A tyrosine on one helix of the target, a phage protein, lay between the first and fourth helices of a 78-residue minibinder, in a site of nonpolar side chains bordered by acidic and polar ones. All structures and binding outcomes here were computed, and none was measured at the bench.

Target sequence: MIELELKVEGKKKTFKQQDVSARAMRECIKFYEKAEKEELSDLDAIDAMIAIVADIFQDPAVTFDSILDGLSGNELVPVLQNVFEQMNDLGSDEKKQPSKKKK

Starting binder: SFEEAVERMIKILRKNAPGDEHAERAIEILRTSKDAREAANRLKEFLKEVKRKGEPMSPKLRIILYLMIFILNLLANQ

Binder helix 4 laid I63, L67 and F70 along a nonpolar surface that included target M25, C28, F31, M49, F84 and M87. From helix 1, M9 and I12 met the tyrosine, target Y32, while helix 3 lysines paired with target E85 and D89. Each design was made from the running best, and its changes were kept only if predicted binding improved.

Design N73E. Predicted outcome: loss of affinity. On binder helix 4, N73 had hydrogen-bonded to the backbone of target N88 and rested against G91, whereas glutamate only grazed N88. A carboxylate cannot donate a hydrogen bond as an amide does, which probably contributed.

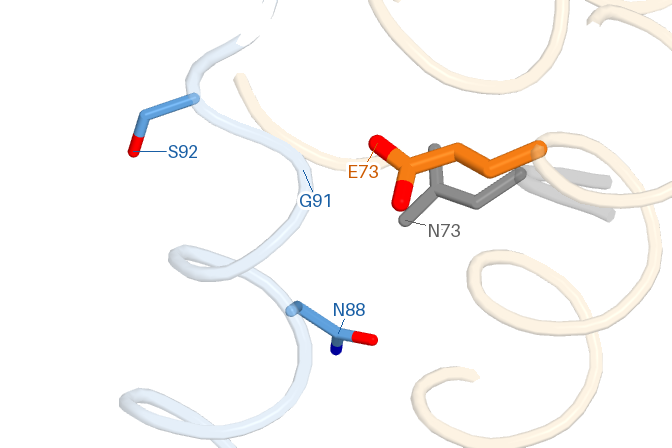
N73E beside target N88, G91 and S92, with the old side chain gray, the new one orange and target residues blue. The close-ups each come from a single predicted structure, whose polar contacts are dashed; the text follows the consensus of the predictions, so the two can differ.

With L67Q, modelled binding to the target was much poorer. The leucine, midway along helix 4, had lain against target C28, F31 and Y32. The binder now sat differently, with glutamine touching target F84 and hydrogen-bonding to N88. A polar amide apparently could not hold the leucine's place on that nonpolar patch.

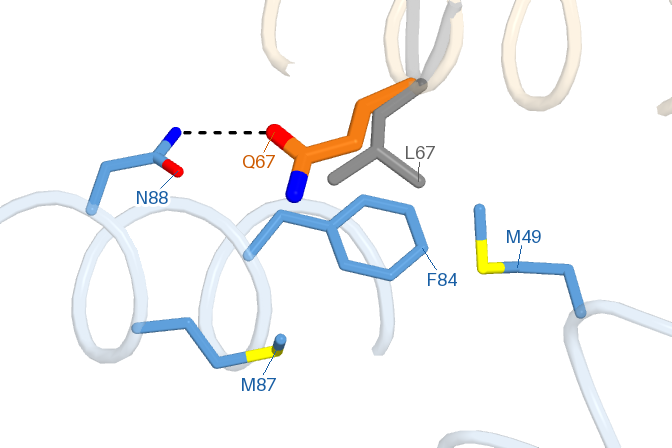
L67Q with target M49, F84, M87 and N88, the old binder laid onto the new pose.

I64W, when placed in the running best, was predicted to be strongly unfavorable to binding. Binder I64 had touched target L40 from helix 4, but the tryptophan variant could not be placed reliably on the target. The indole may have been too bulky, though there were no trustworthy new contacts to confirm this.

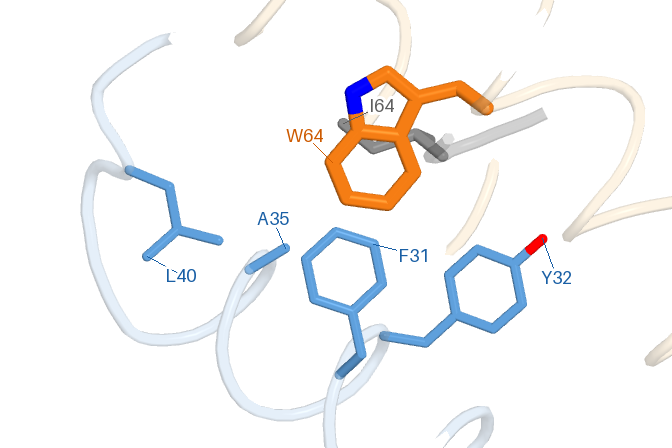
I64W with target F31, Y32, A35 and L40.

The I12W/F70L variant was expected to bind far less strongly than the running best. Binder I12 had sat against target Y32, A35 and E36, and binder F70 against target M25, C28 and M87. No dependable arrangement of the complex emerged. Crowding at the first site or loss of the ring at the second could have been responsible.

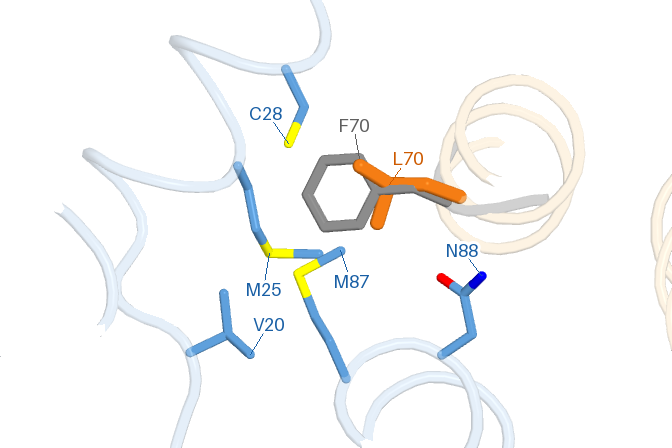
F70L with target V20, M25, C28, M87 and N88.

Design I12V. Predicted outcome: essentially no change in affinity. Valine on helix 1 still reached target Y32, A35 and E36, suggesting that isoleucine's extra carbon was dispensable. The starting sequence remained the running best.

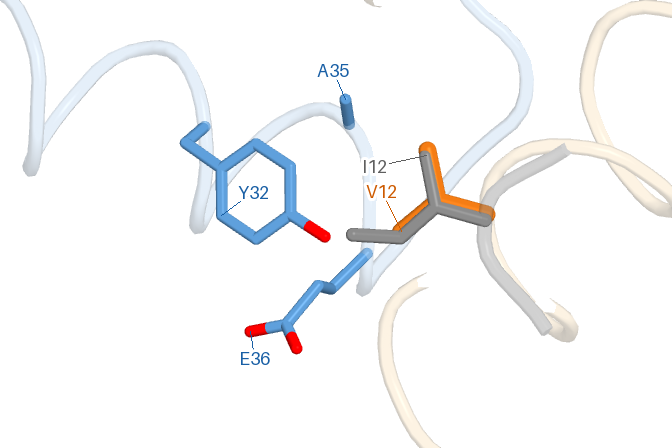
I12V beside target Y32, A35 and E36.

Once I63F/Y66Q was made, computed binding was much better. On helix 4, phenylalanine kept the isoleucine's contacts with target F31, A45, M49 and F84 and extended to A48 and I52, plausibly filling the hydrophobic pocket more completely. Binder Q66 gave up the tyrosine's hydrogen bonds to the target Q81 and E85 side chains, bonded to the Q81 backbone instead and stayed against F84. Neither change was tested alone, and both were carried forward.

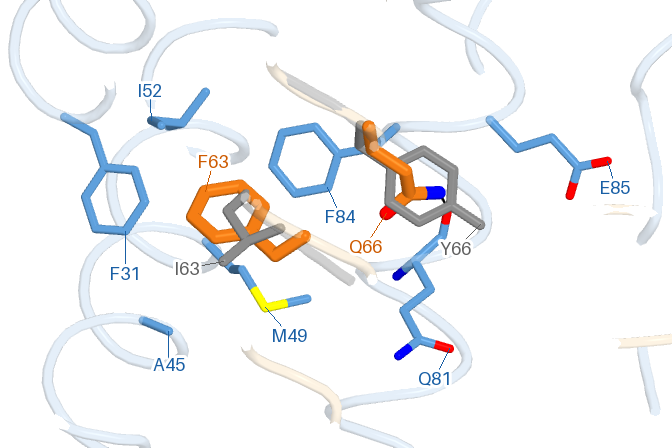
I63F/Y66Q among target F31, A45, M49, I52, Q81, F84 and E85.

In the new running best, K48L/R62K appeared unfavorable to predicted binding. Binder position 48, on helix 3, had no lasting target contact with either side chain. On helix 4, K62 touched target Q81 as the arginine had and added a salt bridge to E85, while binder Q66 traded its bond to the target Q81 backbone for one to N88. These contacts did not clearly explain the loss.

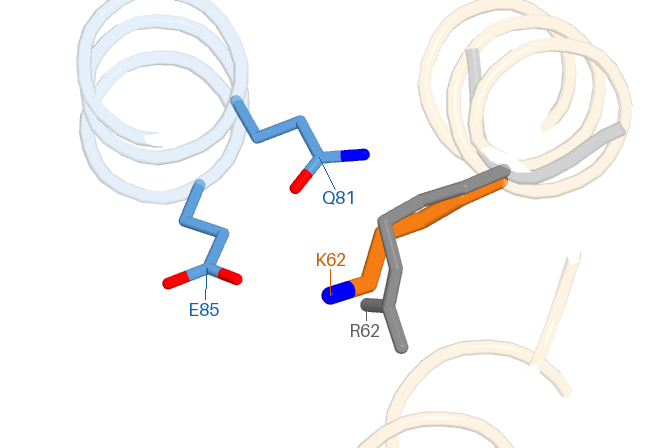
R62K beside target Q81 and E85.

The F63V/Q66R variant was modelled as binding less strongly than the running best. Valine retained only target M49 and F84 from the pocket that the ring had occupied. Arginine lay along target F84 and E85 and hydrogen-bonded to N88, but lacked the bond to the Q81 backbone. An underfilled pocket was a plausible cause, although the arginine may have shared in it.

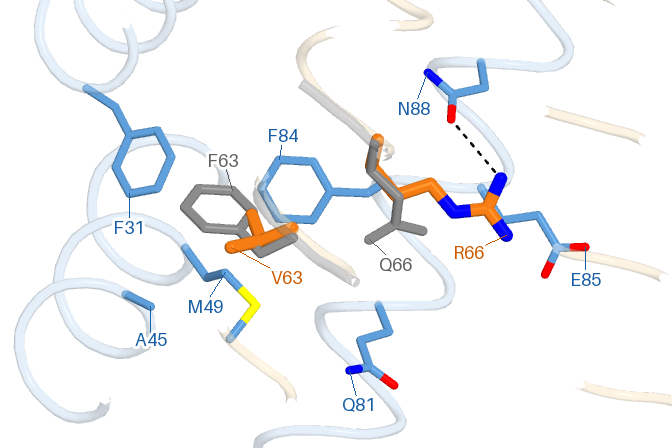
F63V/Q66R among target F31, A45, M49, Q81, F84, E85 and N88.

Design K15N. Predicted outcome: affinity about unchanged. The helix 1 lysine had stretched along target E36, K37, E38 and E39, while the shorter asparagine only brushed A35, E36 and E39. The lysine's contacts at this acidic edge seemed to add little, but with no gain from the change, K15 stayed.

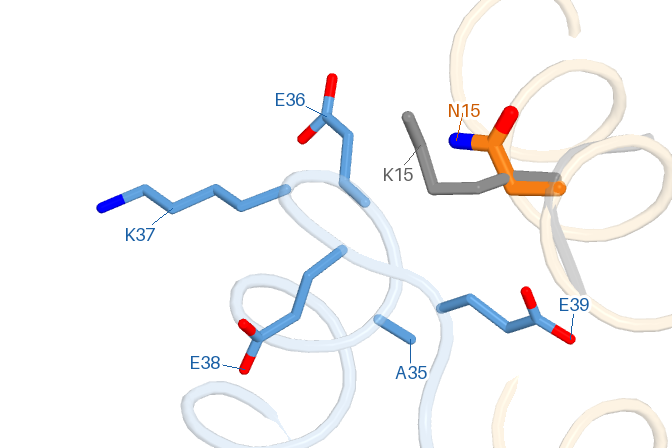
K15N with target A35, E36, K37, E38 and E39.

With F63E/N77T, binding was expected to be far poorer. Glutamate still contacted target F31, A45, M49 and F84 and hydrogen-bonded to the M49 backbone, but burying a charge among those side chains was probably costly. Near the end of binder helix 4, N77 had only skimmed target G91, and threonine made no persistent contact. Position 63 was thus the likelier cause, though it was not isolated.

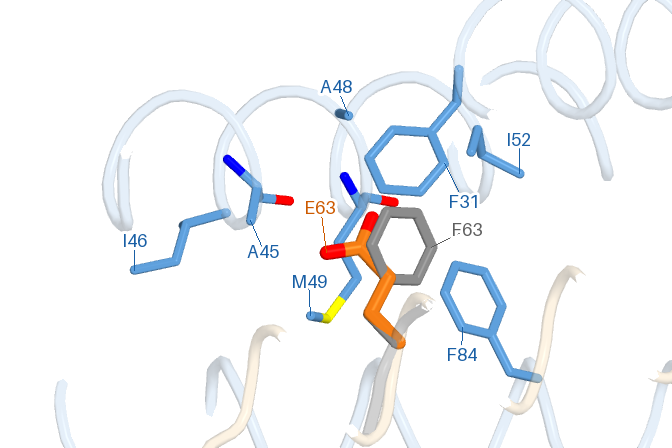
F63E among target F31, A45, I46, A48, M49, I52 and F84.

I69K/F70N, placed in the running best, was computed to be highly unfavorable to binding. Binder position 69 touched target N88 as either isoleucine or lysine. Its neighbor F70 had covered target V20, M25, C28 and M87, whereas asparagine reached only N88. Leaving that nonpolar patch uncovered may have explained much of the pair's effect. Binder K44 also lost its bonds to target D89 and S92.

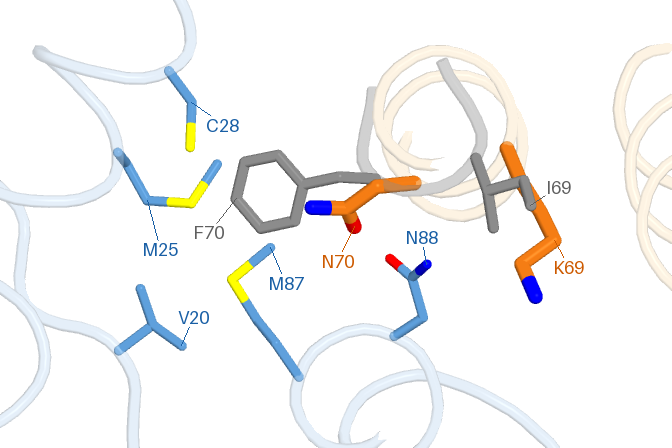
I69K/F70N with target V20, M25, C28, M87 and N88.

The M68D variant was predicted to bind more strongly than the running best. Methionine on helix 4 had hardly reached target Y32, but aspartate lay against it and formed a hydrogen bond. A tyrosine hydroxyl is a good donor to a carboxylate, which likely accounted for the gain. Elsewhere, binder K60 picked up target D42, while binder M9 left Y32 and binder F63 left target A45 and A48. M68D was carried forward.

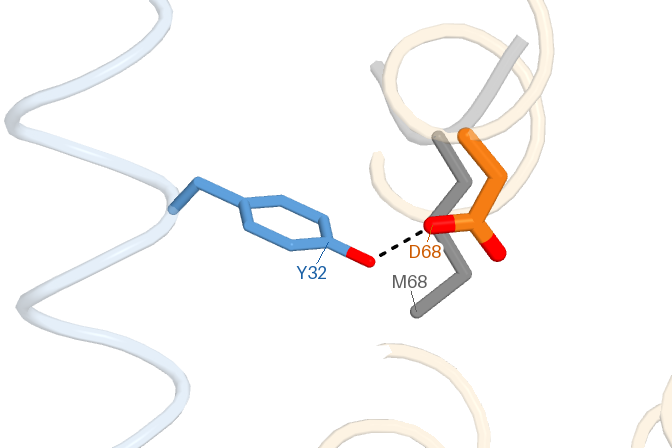
M68D beside target Y32.

Design N16H. Predicted outcome: gain of affinity. Asparagine on helix 1 had hydrogen-bonded to the backbone of target A35 and L40. Histidine bonded to the backbone of A35 and E38 and also leaned on A35, E39 and L40, and binder K15 gained a salt bridge to target E39. The ring seemed to suit this loop by offering a flat surface along with hydrogen bonds. N16H joined the running best.

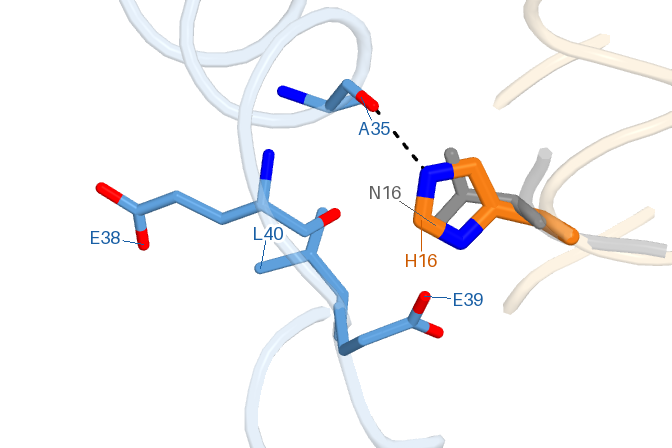
N16H with target A35, E38, E39 and L40.

When E3D/K44M was made, modelled binding was comparable. Binder position 3, on helix 1, held no stable target contact before or after. On helix 3, methionine replaced the lysine's salt bridge to target D89 and hydrogen bond to S92 with packing against N88, D89 and S92. Binder K48 took up a salt bridge to D89, perhaps compensating. Neither change was kept.

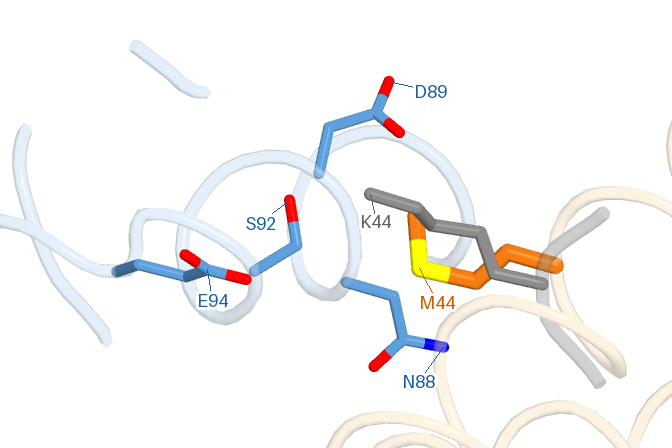
K44M with target N88, D89, S92 and E94.

I12L, placed in the running best, seemed inconsequential for predicted binding. Leucine kept target Y32 and E36 and added A35, while binder H16 lost its bond to the target E38 backbone. As with valine, a modest aliphatic side chain appeared sufficient, and I12 stayed.

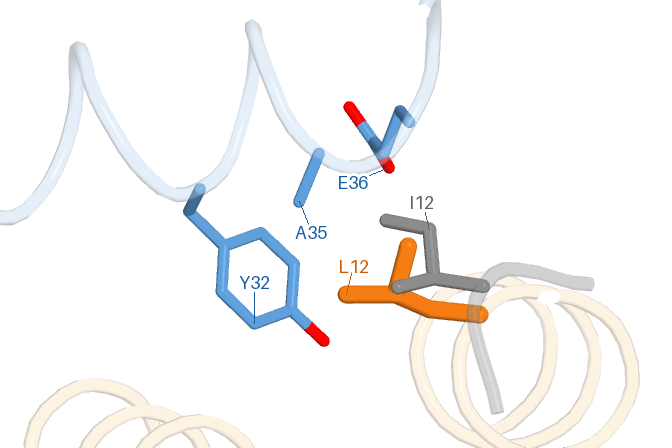
I12L beside target Y32, A35 and E36.

The I12K variant was expected to bind less strongly than the running best. Lysine kept the isoleucine's partners, target Y32 and E36, and added A35 just as leucine had, so contacts alone did not explain the loss. It formed no salt bridge with E36, and its charge may have been poorly accommodated where aliphatic residues had served.

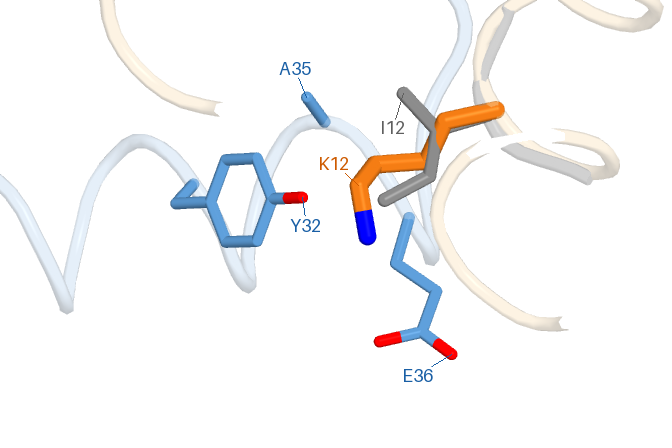
I12K beside target Y32, A35 and E36.

Design F63V/F70D. Predicted outcome: loss of affinity. Valine held target M49 and F84 but lost F31. Aspartate stayed on target M87 and hydrogen-bonded to N88, but no longer reached M25 or C28. Both changes removed a ring from a nonpolar surface, and either could have contributed.

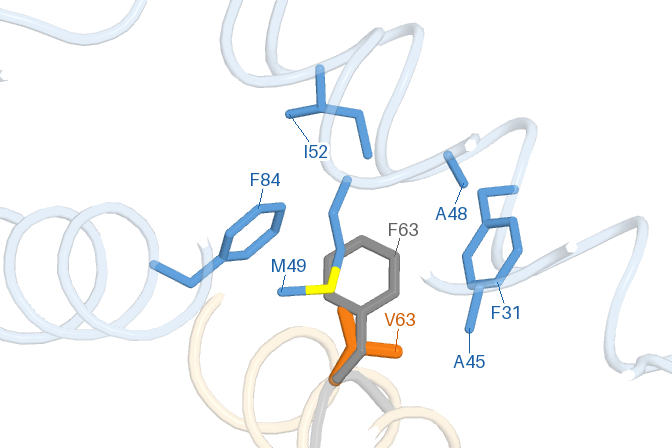
F63V among target F31, A45, A48, M49, I52 and F84.

With K60Y/L74V, computed binding was much poorer. Early in helix 4, K60 had hydrogen-bonded to the target L40 backbone and lain against L40, D42 and A45, whereas tyrosine kept only A45. Binder K15 and H16 also lost contacts with the same target loop. Binder position 74 touched target M25 with either side chain, so a loosened hold on the loop seemed the likelier cause, though the changes were not separated.

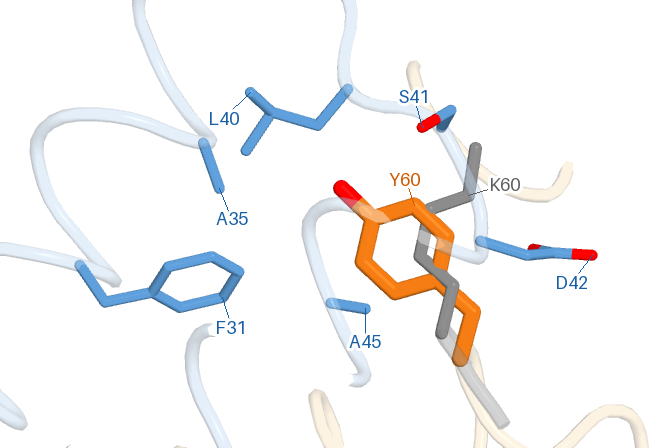
K60Y with target F31, A35, L40, S41, D42 and A45.

The best design overall carried N16H/I63F/Y66Q/M68D. It had a confidently modelled interface and was predicted to bind far better than the start.

Final binder: SFEEAVERMIKILRKHAPGDEHAERAIEILRTSKDAREAANRLKEFLKEVKRKGEPMSPKLRFILQLDIFILNLLANQ

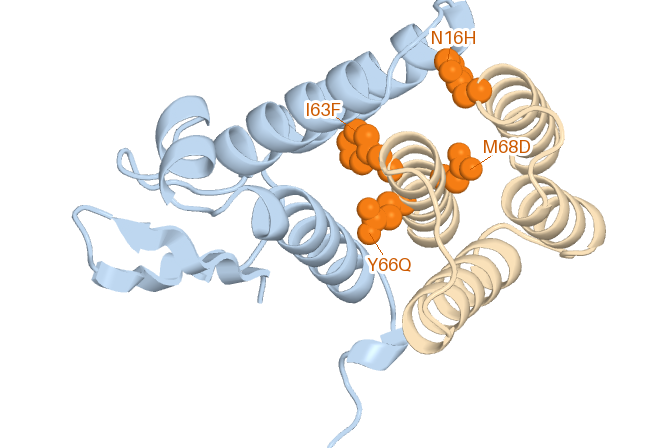
The whole final complex, with the target pale blue, the binder pale orange and side chains that differ from the start as orange spheres.

The predictions favored a binder helix with a nonpolar face: F63 in the pocket of target F31, M49 and F84, L67 against target C28, F31 and Y32, and F70 over target M25, C28 and M87. Around that face they favored well-placed hydrogen bonds, from binder D68 to target Y32, from binder H16 and K60 to the backbone of the target loop around L40, and from binder Q66 to the target Q81 backbone. The evidence for binder positions 60, 63, 66 and 70 came only from paired changes. Binder position 12 accepted isoleucine, valine or leucine, and the lysines at 15 and 44 appeared replaceable. The predictions argued against small or polar replacements on the nonpolar face, and against tryptophan at binder position 64, lysine at 12 and glutamate at 73.